# Refining a minibinder against a bacterial nucleotidyltransferase domain protein

The target is a bacterial polymerase beta nucleotidyltransferase domain-containing protein.

Target sequence: MDKNIGIAITKYLDLIKEKYSNIESAYLFGSYAKGKTTDDSDIDLALIFTILDDSRRFDVQVQLMLLASKIDSRIEPHPISREDFNSGNPFVVEIKKTGIEIAA

Starting binder sequence: MSEEELIKRVKEIFKELLEEKKEEFDIEIFKEIKKKGSGLSSSEAYYVMMLIWRLYMKLLKEAIERAEKEEEEEKQ

The two are predicted to dock like this:
Amino acid sequence: MDKNIGIAITKYLDLIKEKYSNIESAYLFGSYAKGKTTDDSDIDLALIFTILDDSRRFDVQVQLMLLASKIDSRIEPHPISREDFNSGNPFVVEIKKTGIEIAA
Amino acid sequence: MSEEELIKRVKEIFKELLEEKKEEFDIEIFKEIKKKGSGLSSSEAYYVMMLIWRLYMKLLKEAIERAEKEEEEEKQ
Repeated sequence: MDKNIGIAITKYLDLIKEKYSNIESAYLFGSYAKGKTTDDSDIDLALIFTILDDSRRFDVQVQLMLLASKIDSRIEPHPISREDFNSGNPFVVEIKKTGIEIAA
Repeated sequence: MSEEELIKRVKEIFKELLEEKKEEFDIEIFKEIKKKGSGLSSSEAYYVMMLIWRLYMKLLKEAIERAEKEEEEEKQ
């Protein structure tokens, strides 16, 4: 893992855990997980919430993006419920296949 | 501006931007689905989902940038 993005990810996770007690795990995926980065590559983080109701998803997305802008604007959080993470949808399958778990 | 007011302002700007981009996004999404054809593989479905995500996140990032600029101007 790139030293600079590792620092940013750690700061970001520490910050969001102050706001959310129900994040059970985090995965780095996308370009940085595959080692195919450019100067403009996003830092894609899947954040697995124990519970994430559909009615709250947008508010959570907005809050997570606001916090990311304070740490490193390249960070793109992807909030995912545990239920969805255990599903077989293509998005989650790719994360489980190629992603790197960070907050263990 | 309070954190609650900032979030509310971000959501307002995002809705305005989405209304402006609605037709453009619909066209772009249809193009990618059409280009993939019928019977998307798991990898192809992932990339379409990521395309849709990135379109919406681009607008949300713009909304955040604008709301934060408004907050900075209030401090002047």

The structures and binding outcomes described here are all computed predictions, not experimental measurements.

## Round 1

With phenylalanine 14 to proline in its first helix and methionine 50 to glutamine in its second, the binder is expected to bind far less tightly. Originally, Phe14 rests on target Phe58, and Met50 lies against target Phe29, His78 and Phe91. The variant cannot be placed reliably. Proline may disrupt the helix, and a polar amide may suit the aromatic patch poorly. The starting design remains the incumbent.

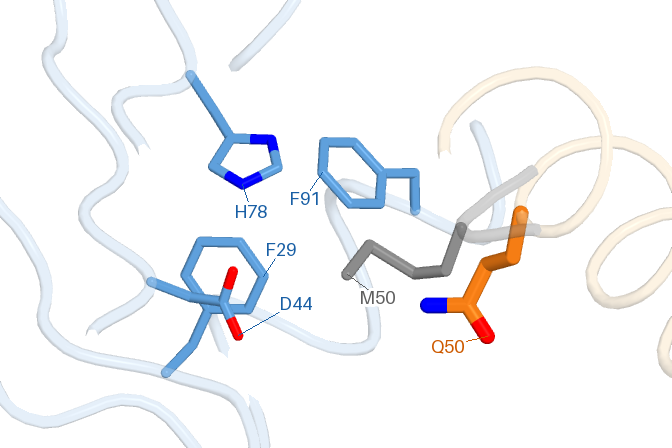
Methionine 50 to glutamine, with the old side chain gray, the new one orange, and target Phe29, Asp44, His78 and Phe91 blue. These views use one predicted model apiece and draw its polar contacts as dashes; the text counts only contacts that most of the models share.

## Round 2

After phenylalanine 14 to tyrosine, methionine 50 to alanine, leucine 60 to phenylalanine and glutamate 68 to lysine, predicted binding moves downward. Tyr14 still meets target Phe58, and Lys68 keeps the hydrogen bond to target Ser69. On the second helix, Phe60 adds target Phe58 and Gln61 to leucine's partners, Val62 and Met65. Ala50, however, loses the aromatic patch, which seems the likeliest cost. The incumbent stays.

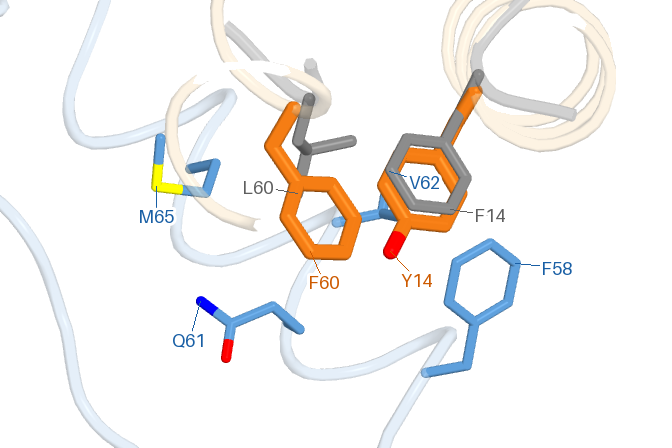
Leucine 60 to phenylalanine and phenylalanine 14 to tyrosine, with target Phe58, Gln61, Val62 and Met65.

## Round 3

Combining phenylalanine 14 to tyrosine with tryptophan 53 to phenylalanine is predicted to leave the binder better able to bind. Tyr14 stays on target Phe58. Midway along the second helix, Trp53 touches target Gln61 and His78 and hydrogen-bonds to the latter, whereas Phe53 gives up that bond and lies against target Glu76 and His78. Binder Arg54 also settles against target Asp42. The smaller ring may fit more comfortably, but neither replacement is tested alone. Both are carried forward.

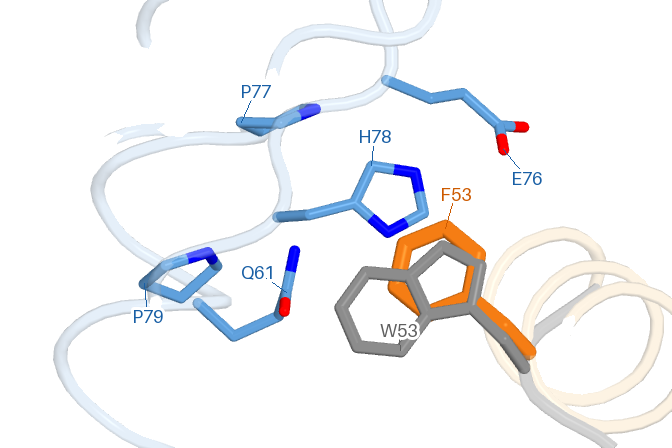
Tryptophan 53 to phenylalanine, with target Gln61, Glu76, Pro77, His78 and Pro79.

## Round 4

The computed consequence of lysine 11 to asparagine, methionine 49 to arginine, methionine 50 to asparagine and phenylalanine 53 to leucine is greatly weakened binding. On the first helix, Asn11 still touches target Phe58 but loses the salt bridge to target Asp59. Arg49 abandons target Pro90 and Phe91, Asn50 only grazes that phenylalanine, and Leu53 lets go of target Glu76 and His78. So much lost packing plausibly explains the drop, and nothing is kept.

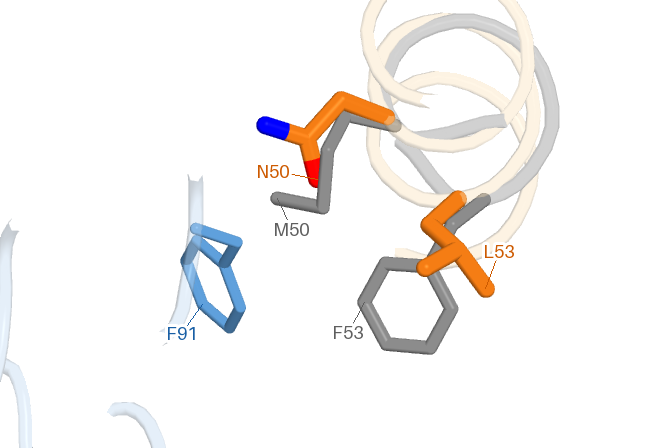
Methionine 50 to asparagine and phenylalanine 53 to leucine near target Phe91, with the old binder superimposed on the new pose.

## Round 5

When leucine 6 to threonine and isoleucine 64 to arginine are applied, the hold on the target is expected to weaken sharply. In the incumbent, Leu6 and Ile64 converge from separate helices on target Leu66, and Ile64 also covers target Met65. No dependable complex emerges for the variant, but a hydroxyl and a charge are probably poor partners for this greasy surface. The incumbent stands.

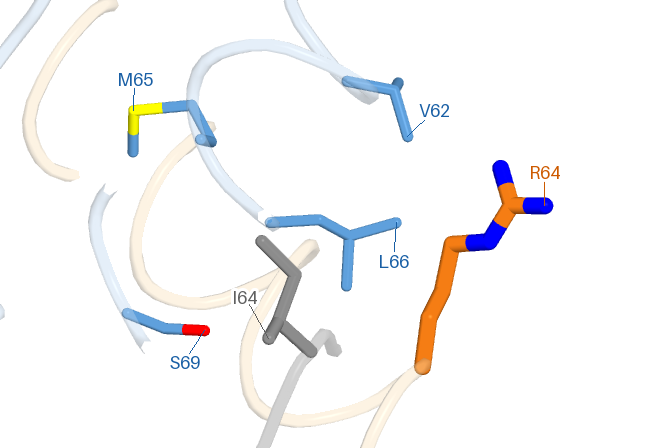
Isoleucine 64 to arginine, overlaid on the earlier pose, with target Val62, Met65, Leu66 and Ser69.

## Round 6

Calculations indicate that glutamate 3 to methionine, lysine 11 to alanine, alanine 45 to glycine and leucine 60 to methionine together strongly disfavor complex formation. The first two remove the charges that pair with target Lys19 and Asp59. Glycine removes the methyl group resting on target Pro90 and may loosen the second helix. The variant's placement is too uncertain to apportion blame, and it is dropped.

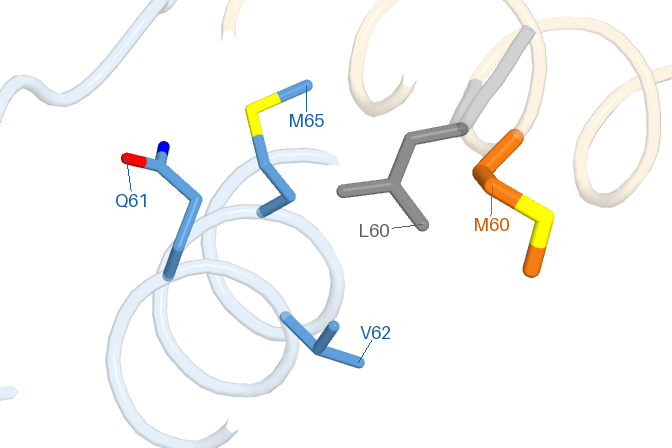
Leucine 60 to methionine, with target Gln61, Val62 and Met65.

## Round 7

With lysine 11 to arginine, methionine 50 to arginine and phenylalanine 53 to tryptophan, the binder is expected to bind about as tightly. Arg11 reproduces lysine's contacts. Arg50 leaves target His78 but still lies along target Phe29 and Phe91 and pairs with target Asp44, suggesting that its long stem can stand in for methionine. Trp53 trades target Glu76 for Gln61, while binder Arg54 loses its bridges to target Asp42 and Asp44. Gains and losses may cancel, and the incumbent remains.

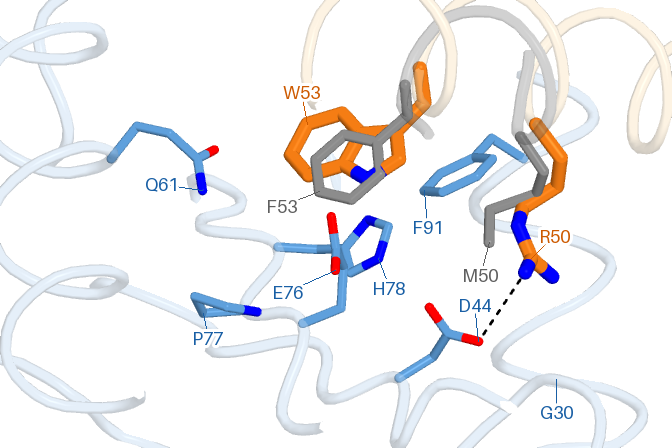
Methionine 50 to arginine and phenylalanine 53 to tryptophan, with target residues including Asp44, Gln61, His78 and Phe91.

## Round 8

After alanine 45 to valine and methionine 50 to glutamate, modelled binding falls below the incumbent's. Val45 still meets target Pro90, although binder Met49 slips off that proline. Glu50 makes no lasting contact. A carboxylate is probably unwelcome beside the aromatic patch and target Asp44, though valine may share the responsibility. Neither replacement is kept.

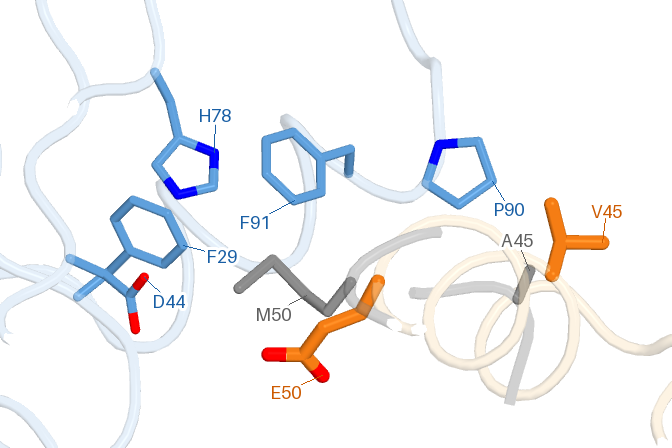
Methionine 50 to glutamate and alanine 45 to valine, with target Phe29, Asp44, His78, Pro90 and Phe91.

## Round 9

The variant carrying lysine 11 to arginine, leucine 51 to phenylalanine, arginine 54 to lysine and lysine 61 to tryptophan is predicted to be better able to bind. Arg11 retains target Phe58 and Asp59, and position 51 stays off the interface. Lys54 keeps the salt bridges to target Asp42 and Asp44, but not Glu76.

Trp61 gives up lysine's bridges to target Asp42 and Glu76, lying against target Met65 and Ser69 and hydrogen-bonding to Glu76. Binder Ile7, Met57 and Leu60 gain packing, while Ile64 and Glu68 lose contacts. Broader nonpolar coverage may outweigh the lost charge pairs, though no replacement is isolated. All four enter the incumbent.

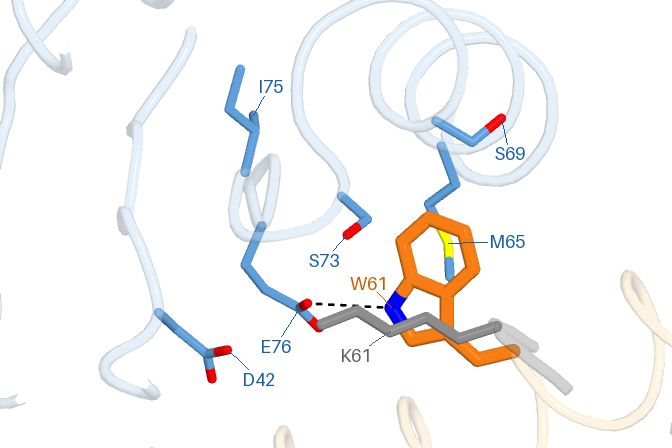
Lysine 61 to tryptophan, with target residues including Asp42, Met65, Ser69 and Glu76.

## Round 10

The predicted consequence of serine 43 to arginine and methionine 49 to glutamate, both early in the second helix, is roughly preserved binding. Ser43 has no stable partner, and Arg43 only brushes target Glu94. Glu49 leans on target Phe91 as methionine does, presumably through its methylene groups. The incumbent is unchanged.

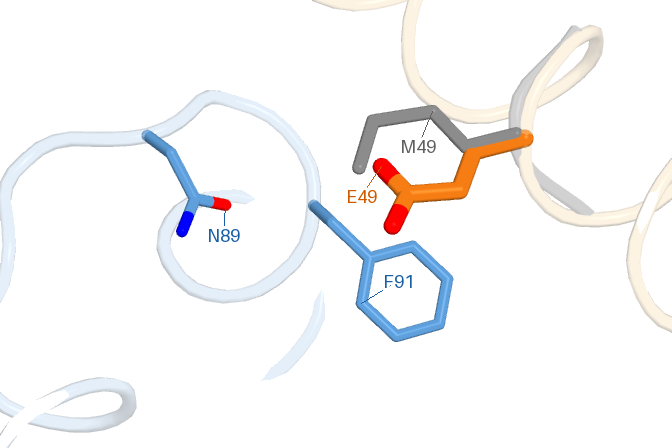
Methionine 49 to glutamate, with target Asn89 and Phe91.

## Round 11

When tyrosine 46 to histidine, leucine 60 to tyrosine and isoleucine 64 to asparagine are applied, modelled binding weakens greatly. In the incumbent, Tyr46 covers target Phe91 and Glu94, while Leu60 and Ile64 share target Val62 and Met65. The variant finds no convincing position, perhaps because both ends of the second helix's binding face become more polar at once. It is set aside.

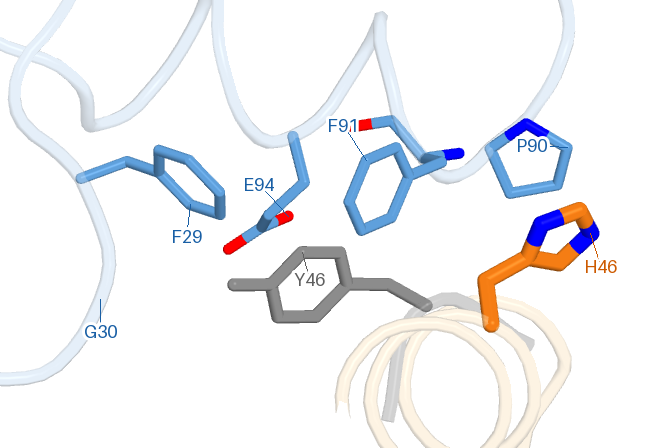
Tyrosine 46 to histidine, overlaid on the earlier pose, with target Phe29, Gly30, Pro90, Phe91 and Glu94.

## Round 12

Calculations indicate that serine 43 to arginine with alanine 45 to leucine strongly disfavors the complex. There is no trustworthy pose to inspect. Since Arg43 is tolerated in round 10, suspicion falls on Leu45, which may be too bulky for the spot where alanine meets target Pro90. The incumbent stays.

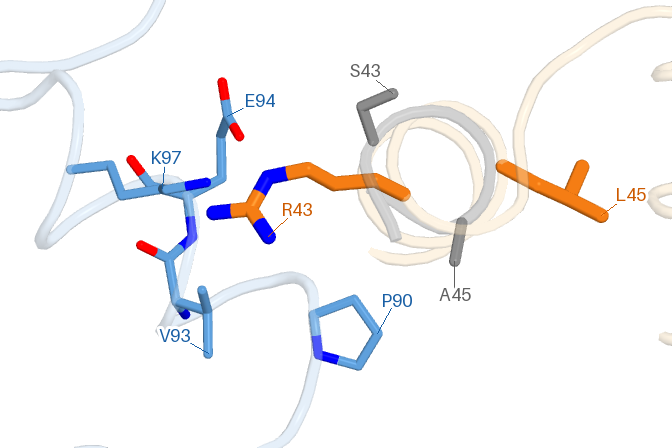
Serine 43 to arginine and alanine 45 to leucine, overlaid on the earlier pose, with target Pro90, Val93, Glu94 and Lys97.

## Round 13

With tyrosine 46 to valine and phenylalanine 53 to serine, the binder is expected to bind less tightly. Val46 touches target Pro90 and Glu94 but misses Phe91, and Ser53 only skims target His78. Binder Ala45 and Met50 also lose packing, and Trp61 loses its hydrogen bond. The two rings may therefore help seat their neighbors, and the incumbent keeps both.

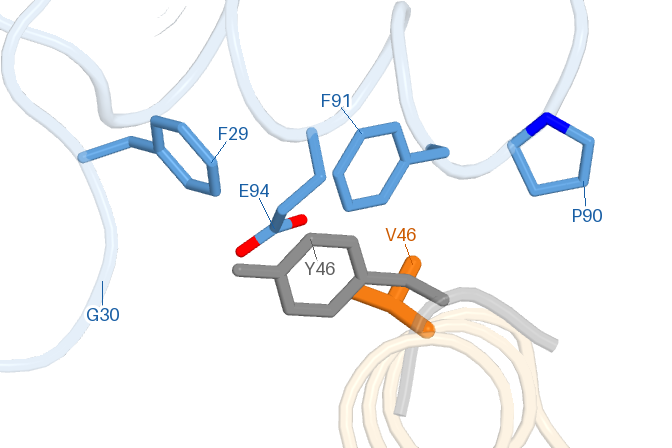
Tyrosine 46 to valine, with target Phe29, Gly30, Pro90, Phe91 and Glu94.

## Round 14

After isoleucine 27 to alanine and methionine 49 to glutamate, predicted binding shows no clear move up or down. Position 27, on the first helix, has no lasting target contact with either side chain, and Glu49 again takes methionine's place on target Phe91. The interface looks much the same, and the incumbent remains.

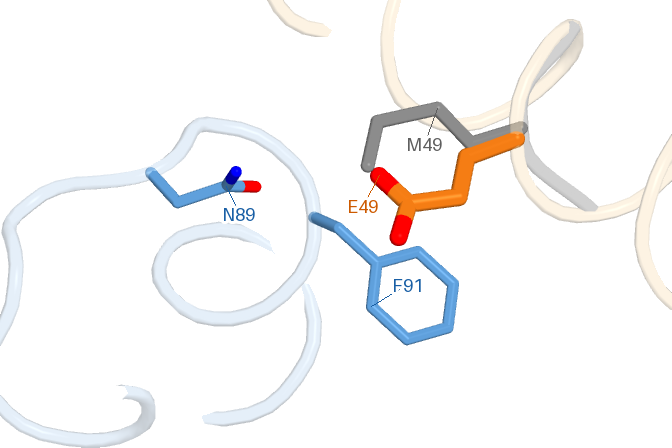
Methionine 49 to glutamate beside target Asn89 and Phe91.

## Round 15

Together, glutamate 28 to leucine, tyrosine 47 to glutamate and methionine 49 to glutamate are predicted to leave the binder better able to bind. The contacts do not explain why. Position 28, on the first helix, stays off the target, Glu47 loses tyrosine's hydrogen bond to target Lys34, and Glu49 remains on target Phe91. Glu49 brings no evident gain in rounds 10 and 14, so the other replacements may act indirectly. All three are carried forward.

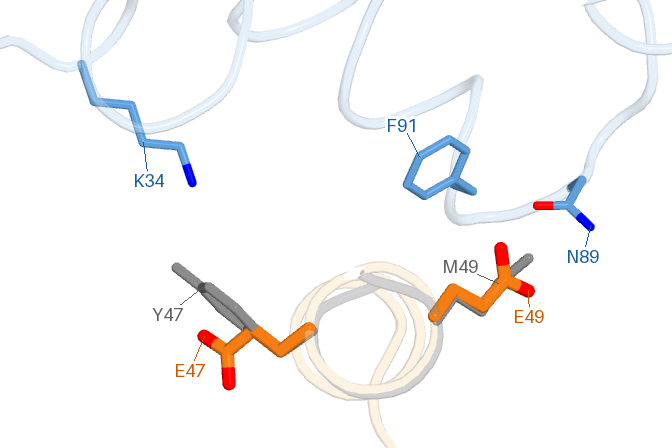
Methionine 49 to glutamate and tyrosine 47 to glutamate, with target Lys34, Asn89 and Phe91.

## Round 16

The computed consequence of glutamate 4 to alanine and serine 43 to arginine is essentially preserved binding. Position 4, early in the first helix, has no steady target partner either way. Arg43 now forms a salt bridge with target Glu94 but also approaches target Lys34, so attraction and repulsion may offset each other. Neither replacement is adopted.

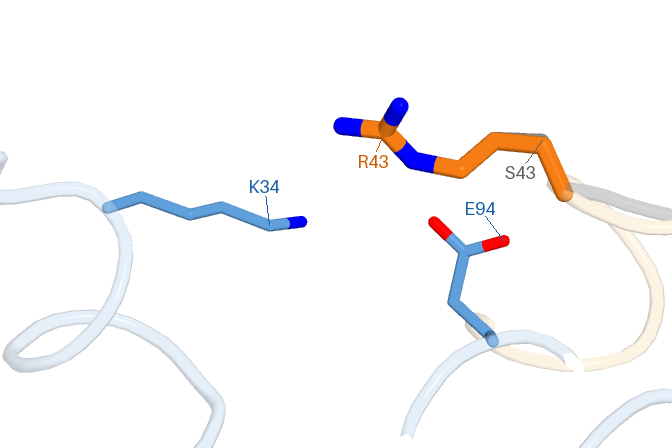
Serine 43 to arginine, with target Lys34 and Glu94.

## Round 17

When valine 10 to glutamate, tyrosine 46 to alanine and glutamate 49 to aspartate are applied, binding is expected to weaken severely. Val10 sits against target Val62, whereas Glu10 only grazes it and target Phe58. Along that first helix, Glu3, Leu6 and Ile7 lose target Lys19, Leu66 and Asp59, respectively. Ala46 gives up target Phe29 and Phe91, although Asp49 still reaches the latter. Both helices appear to lose their footing, and the incumbent stands.

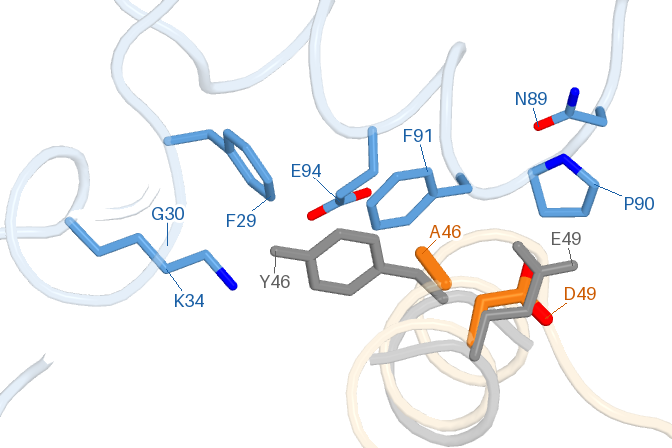
Tyrosine 46 to alanine and glutamate 49 to aspartate, with target residues including Phe29, Pro90, Phe91 and Glu94.

## The final design and what the target wants

The best design comes from round 15, includes the replacements from rounds 3 and 9, and is predicted to bind far better than the start.

Final binder sequence: MSEEELIKRVREIYKELLEEKKEEFDILIFKEIKKKGSGLSSSEAYEVEMFIFKLYMKLLWEAIERAEKEEEEEKQ

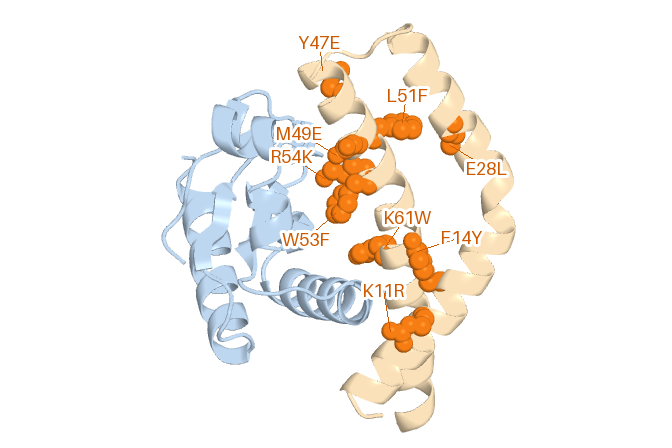
The whole final complex, with the target pale blue, the binder pale orange and side chains that differ from the start as orange spheres.

The predictions favor a largely nonpolar face against the target helix bearing Phe58, Val62, Met65 and Leu66. Binder Leu6, Val10, Tyr14, Met57, Leu60, Trp61 and Ile64 supply it. Around target Phe29, His78, Pro90 and Phe91, they favor a small alanine at binder position 45, aromatic rings at 46 and 53, and a long side chain with a nonpolar stem at 50. Position 49 accepts methionine or glutamate.

Complementary charges complete the modelled interface: binder Glu3 pairs with target Lys19, binder Arg11 with target Asp59, and binder Lys54 with target Asp42 and Asp44.

The predictions argue against proline in the first helix, polar replacements at binder positions 6, 10 and 64, bulk at 45, smaller side chains in place of Tyr46 and Phe53, and short or acidic ones at 50. Because every round changes several residues, each of these preferences remains an inference.